Q: What is the target, and where does the binder sit?

A: It is a Leuconostoc protein annotated as phosphoglycerate kinase, possibly just one domain. The site combines an acidic loop, a phenylalanine-rich loop and both chain ends. Structures and binding effects here are model predictions, so experiments might show something different.

Q: The target sequence is: MGLDMYLQTENKQTGKEVIIHSWRKANQIRDWFVRRFNLDPDDQLKIAITRDDLDALTSDIEKVLASHALALELLPTASGFFFGSTDYDGCYFEELRDTRNFLKKEFAYNSDIEHLYYTEWW

The starting nanobody is: EVQLVESGGGLVQPGRSLTLSCAASGFLVNRIEMGWYRQAPGKQRELVAAIHNRRTIYADSVKGRFTISRDNAKNSIYLQMNSLRPEDTALYYCAAHSRKEKRQYWGQGTQVTVSS

In silico complex, binder last:
Amino acid sequence: MGLDMYLQTENKQTGKEVIIHSWRKANQIRDWFVRRFNLDPDDQLKIAITRDDLDALTSDIEKVLASHALALELLPTASGFFFGSTDYDGCYFEELRDTRNFLKKEFAYNSDIEHLYYTEWW
Amino acid sequence: EVQLVESGGGLVQPGRSLTLSCAASGFLVNRIEMGWYRQAPGKQRELVAAIHNRRTIYADSVKGRFTISRDNAKNSIYLQMNSLRPEDTALYYCAAHSRKEKRQYWGQGTQVTVSS
């Protein structure tokens, strides 16, 4: 068990919440949200976010993928008993590539998103 | 000031049970990841169990025998240790991991010795 993270939306017609992306133990992605919204990192997070927020995340991810030396500065890892590895290794960068691919390819053309949230359990 | 005070250690025979307690002050145990570590002589300190909200994790070596729990009213966590084995002999530490403070807090430890 560990840090489970979700990007989700609410359908205004039905009120139903739909998970559109998930991460597990992607602690660098979580830490980005903590820093961007100036949140208490020890809280369980539920954050209303916008497409601009995700564009900013995409920009930081792309900078790190273009130059791995920027990882510590732009997307530092976050530790915890439930948060997984803090190593800047192949798994760390593969998580960034998966997230970028979702944001640029699958999410970018989904026009029906009205209420966008980041949520987590840990 | 953050403090963690462990108690409940001792000398027990194999197969017996012990309950360790950790009383916390300076923060609320229901807001912070809490856990138990142990260190045997000549070994690295290892995580035994951790608790946060409704989730727990256990080291493989203790699954099914040890149970971590939390009492918010007493601001304490516990480790119920059943079916104790000689290899469970170690100094047991309570730990709290604060991301806000960027620190891991430790108690002084309580000794558990399992011997015939």

With each chain numbered sequentially, how do they meet?

A: Binder E33, Y37, A50, H52 and I57 gather around an aromatic patch formed by target F81, F82 and W122. Basic binder residues pair with nearby aspartates. This design is the first reference.

Q: What does H97N in the binder's CDR3 do?

A: It is strongly disfavored by the calculation. H97 hydrogen-bonds to the side chain and backbone of target S79 and rests against S79, G80 and F81. The variant has no reliable modelled pose, so loss of that fit is only an inference.

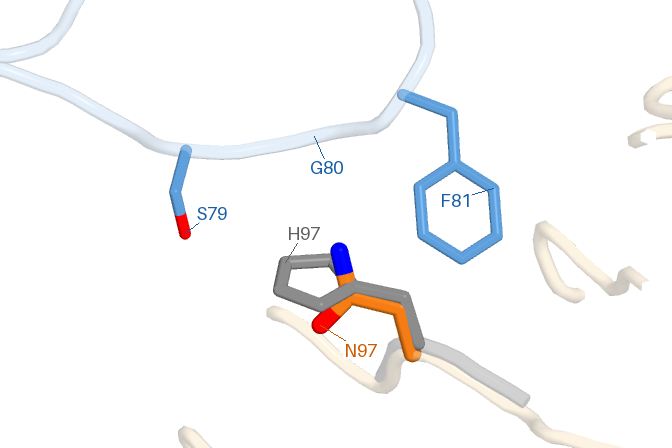
H97N beside target S79, G80 and F81, with the old side chain gray, the new one orange and target residues blue. Throughout, dashed lines are the polar contacts of just the one model drawn; the discussion ignores those that don't recur across predictions.

Q: And H97T?

A: This mutation is predicted to weaken binding. Its placement is also uncertain, though threonine may be too short to replace the histidine ring against the target loop.

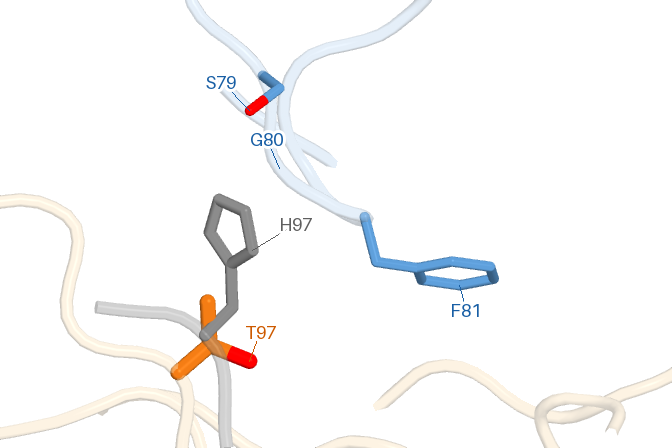
H97T beside target S79, G80 and F81.

Q: How does A50Y in CDR2 fare?

A: It is predicted to weaken binding greatly. The small alanine lies against target F81 and F82. No dependable pose emerges for tyrosine, which plausibly lacks room there.

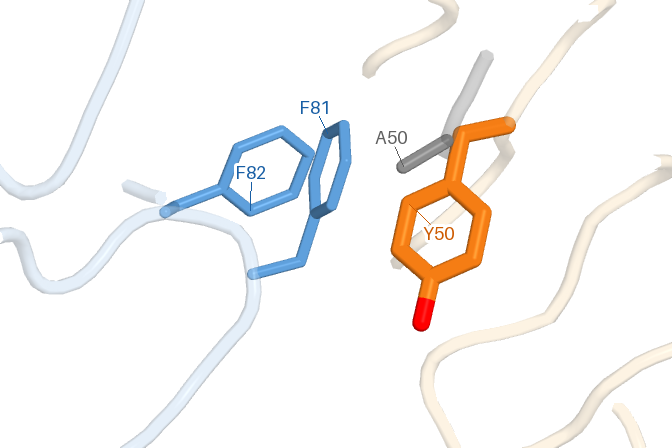
A50Y with target F81 and F82.

Q: What about R55T, also in CDR2?

A: The calculation disfavors it. Arginine forms a salt bridge with target D4, hydrogen-bonds to the G2 backbone and lies along F82, W121 and W122. The new contacts are uncertain, but threonine presumably lacks the necessary reach and charge.

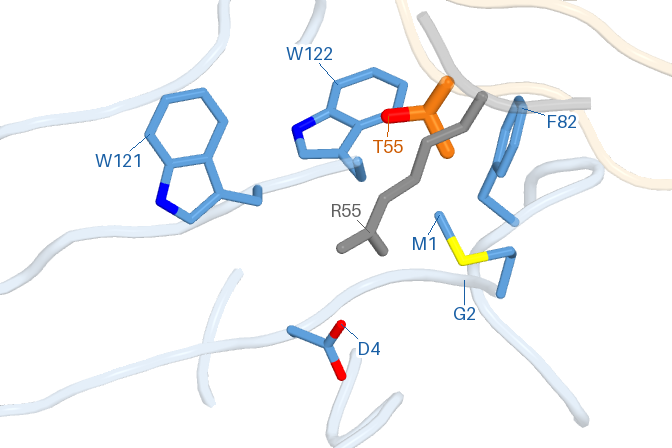
R55T with target G2, D4, F82, W121 and W122.

Q: What happens with R31K and R54Q together?

A: The pair is predicted to strengthen binding and becomes the reference. In CDR1, R31 pairs with target D43, whereas lysine pairs with both D40 and D43 and touches D42. Position 54 in CDR2 makes no lasting contact either way. Lysine may suit the acidic loop better, but neither mutation can take sole credit.

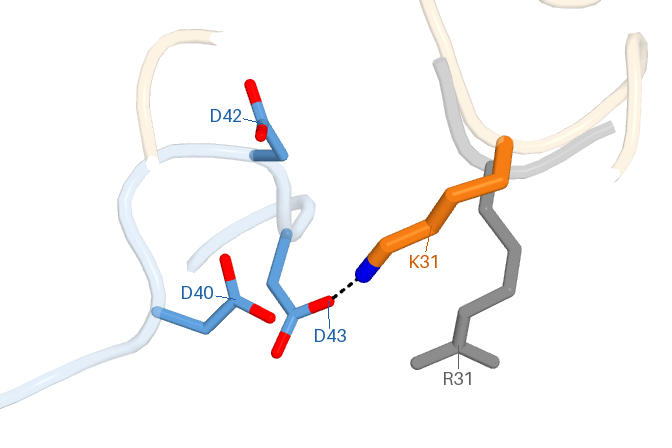
R31K with target D40, D42 and D43.

Q: And R99G in CDR3?

A: It is strongly favored by the calculation and joins the reference. Arginine has a salt bridge to target D42, a hydrogen bond to the S79 backbone and contacts with P41, F83 and W122, but sits near the positive target R30. Glycine keeps only the backbone hydrogen bond to D42.

Elsewhere, binder H52 and S98 gain hydrogen bonds to D42 and I57 reaches target M1. Binder N53 loses its bond to W122, and R55 is no longer close to target R24. Less repulsion and a resettled interface may outweigh the lost contacts.

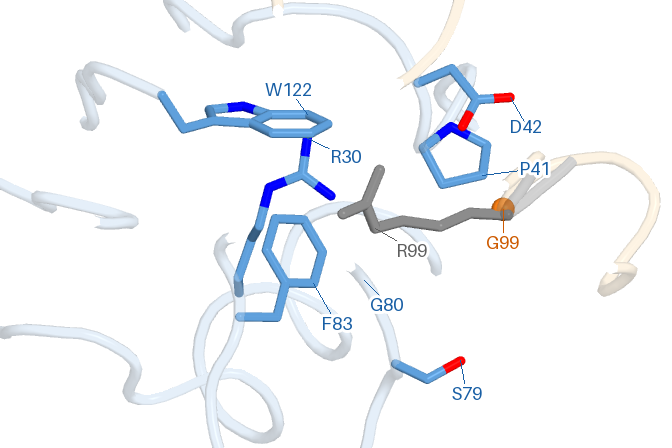
R99G with target R30, P41, D42, S79, F83 and W122.

Q: What comes of N53W with A95L?

A: Together they are predicted to weaken binding sharply. In CDR2, tryptophan replaces a hydrogen bond to target Q44 with packing. In CDR3, leucine presses on target F81, which alanine only grazes. Binder K31 gains salt bridges, but H97, S98 and Q104 lose contacts. Either larger side chain could be displacing its neighbors.

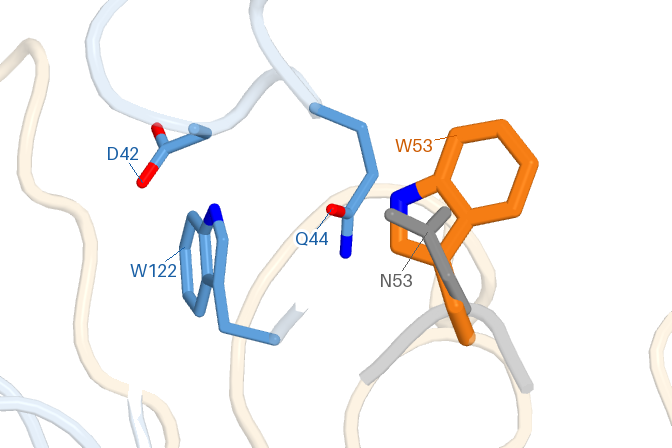
N53W with target D42, Q44 and W122.

Q: How about A96W in CDR3?

A: The calculation strongly disfavors it. Both residues merely brush target F81. Binder I32, H52 and S98 lose contacts with target D42, although K100 gains a salt bridge to D40. The bulk may distort the binder's loops.

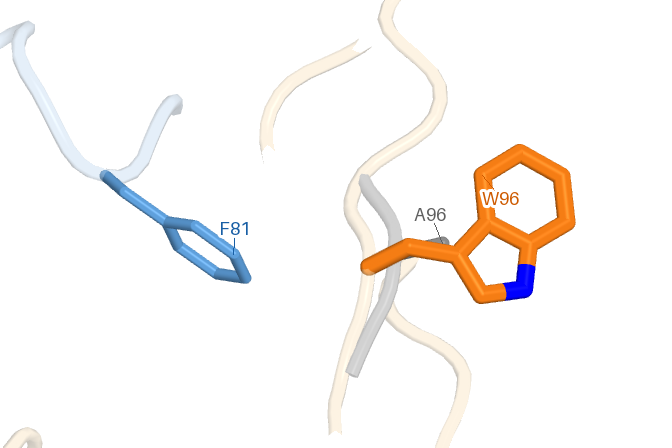
A96W near target F81.

Q: What does I51G in CDR2 do?

A: It is predicted to weaken binding. Neither residue makes much contact with target F82, and binder H52 gains a hydrogen bond to Q44, so the contacts do not explain it. Isoleucine may support the nanobody's own fold.

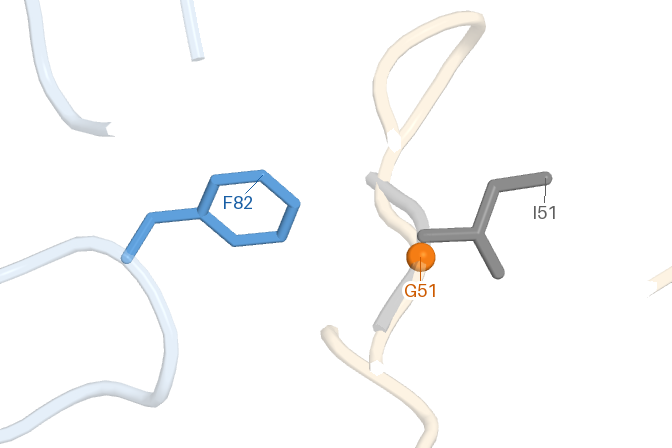
I51G near target F82.

Q: And T56V with S98Y?

A: This variant is heavily disfavored by the calculation. Position 56 in CDR2 stays at the fringe of target M1 and F82. In CDR3, tyrosine gives up serine's hydrogen bond to target D42, while binder A95 replaces Q104 against F81. The lost bond may matter, but the two effects cannot be separated.

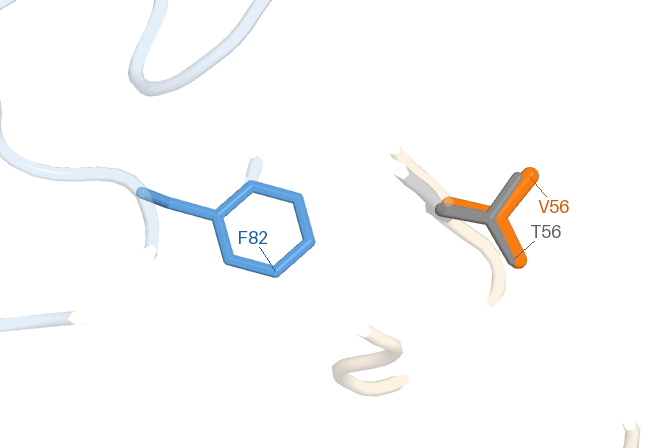
T56V near target F82.

Q: What about K31R and I32E in CDR1?

A: They are predicted to weaken binding substantially. K31 only skims target D42 in the current reference, and arginine adds a salt bridge to D43. However, glutamate puts a negative charge beside D42, where isoleucine packs, and binder S98 loses its bond there. Repulsion is a likely contributor.

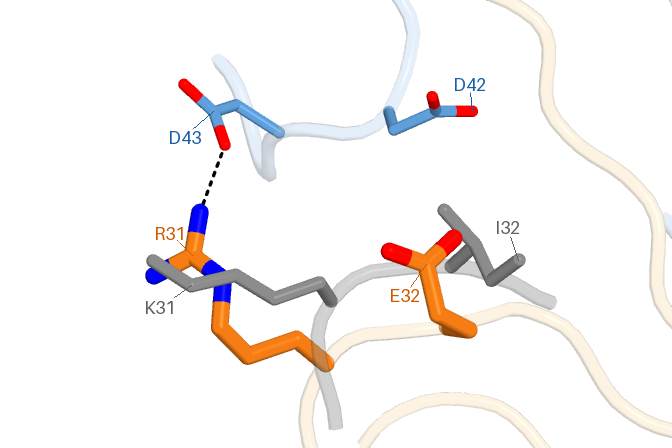
I32E and K31R with target D42 and D43.

Q: How do H97Y and G99Q compare with the reference?

A: Predicted binding is about the same, so the reference stays. Tyrosine lies against target S79, G80 and F81 without histidine's hydrogen bonds. Glutamine keeps the backbone bond to D42, touches P41, D42 and F83, and bonds to the S79 backbone. Binder K31 gains salt bridges while S98 loses its bond. Gains and losses may cancel.

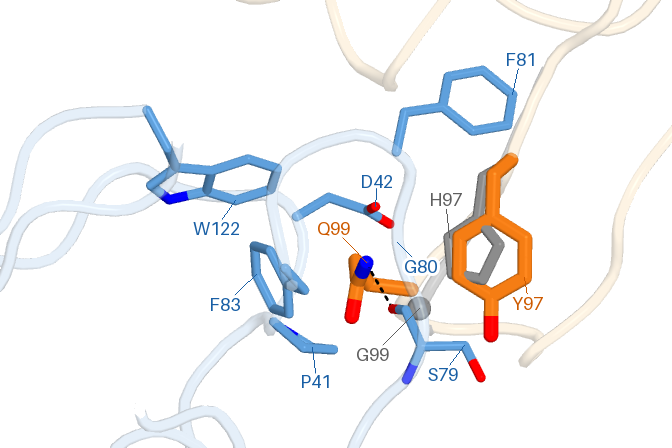
H97Y and G99Q with target P41, D42, S79, G80, F81 and F83.

Q: And K31R with H97F?

A: The calculation disfavors the pair. Arginine gains salt bridges to target D40 and D43. Phenylalanine retains ring packing against G80 and F81 but cannot hydrogen-bond to S79, a loss that may outweigh the added charge pairs.

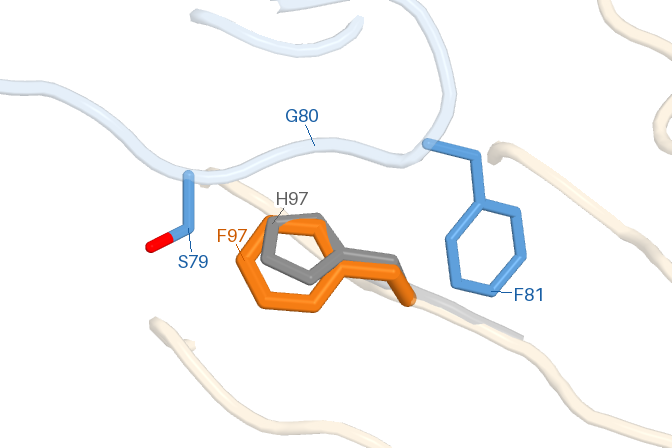
H97F with target S79, G80 and F81.

Q: What does N53H do?

A: It leaves predicted binding essentially unchanged and is not kept. The hydrogen bond to target Q44 gives way to packing by binder H53 and H52, which may compensate. Binder S98 also loses its bond to D42, suggesting that bond is dispensable.

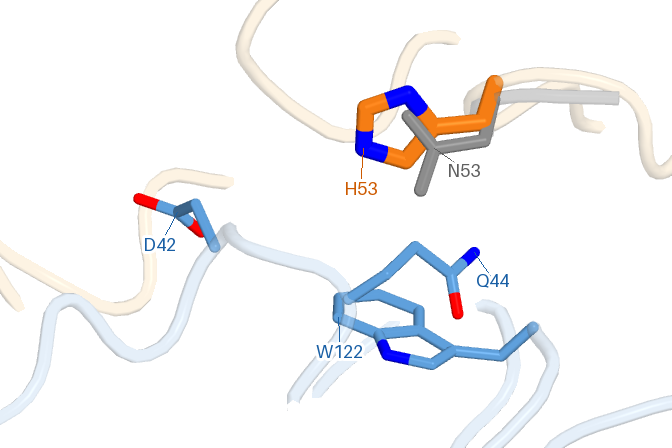
N53H with target D42, Q44 and W122.

Q: How does K100N in CDR3 fare?

A: It is predicted to weaken binding. Both residues touch target P41 and bond to D42 through their backbone, but binder S98 and Q104 lose their contacts. Removing a positive charge near the acidic loop may contribute.

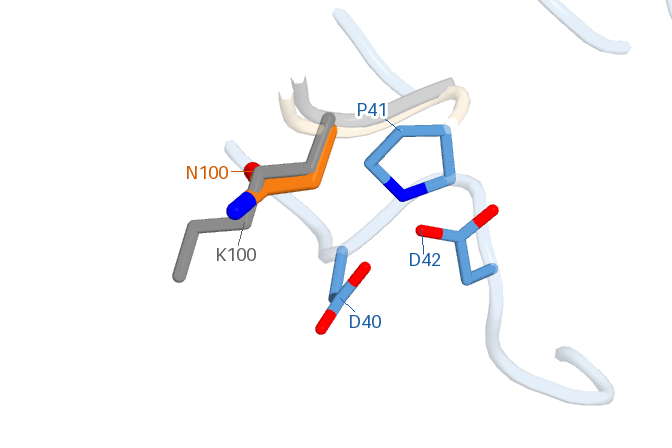
K100N with target D40, P41 and D42.

Q: And I32Y?

A: It is disfavored by the calculation. Tyrosine still rests on target D42, and binder K31 gains salt bridges, but H52 and S98 lose their hydrogen bonds to D42. The larger ring may nudge that loop away.

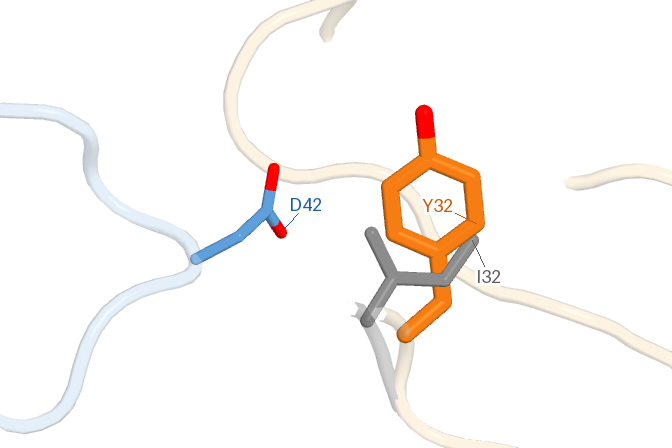
I32Y with target D42.

Q: Which design is best overall?

A: The one carrying R31K, R54Q and R99G, which has a confidently modelled interface and is strongly favored over the start: EVQLVESGGGLVQPGRSLTLSCAASGFLVNKIEMGWYRQAPGKQRELVAAIHNQRTIYADSVKGRFTISRDNAKNSIYLQMNSLRPEDTALYYCAAHSGKEKRQYWGQGTQVTVSS

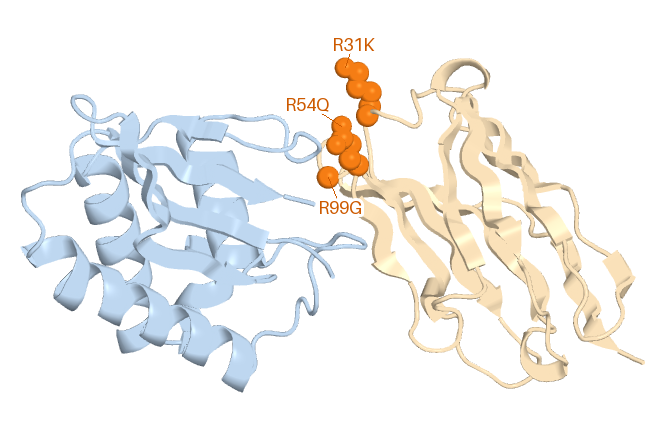
The whole complex, with the target pale blue, the binder pale orange and side chains differing from the start as orange spheres.

Q: What does this target want from a binder?

A: The predictions favor a close fit around target F81, F82 and W122, supplied by binder E33, Y37, L47, H52, I57 and Q104, with E33 and H52 also bonding to the target backbone. They favor a small residue at 50, a long positive one at 55 reaching target D4, and a hydrogen-bonding ring at 97 beside S79.

At the acidic loop, they favor isoleucine at binder 32, glycine over arginine at 99 and lysine at 100, with both of the latter positions gripping D42 through their backbone. They argue against bulk at 50 or 96, glycine at 51 and, less certainly, a negative charge beside D42. Extra salt bridges alone are a poor guide, since several variants gain them and are still predicted to bind more weakly.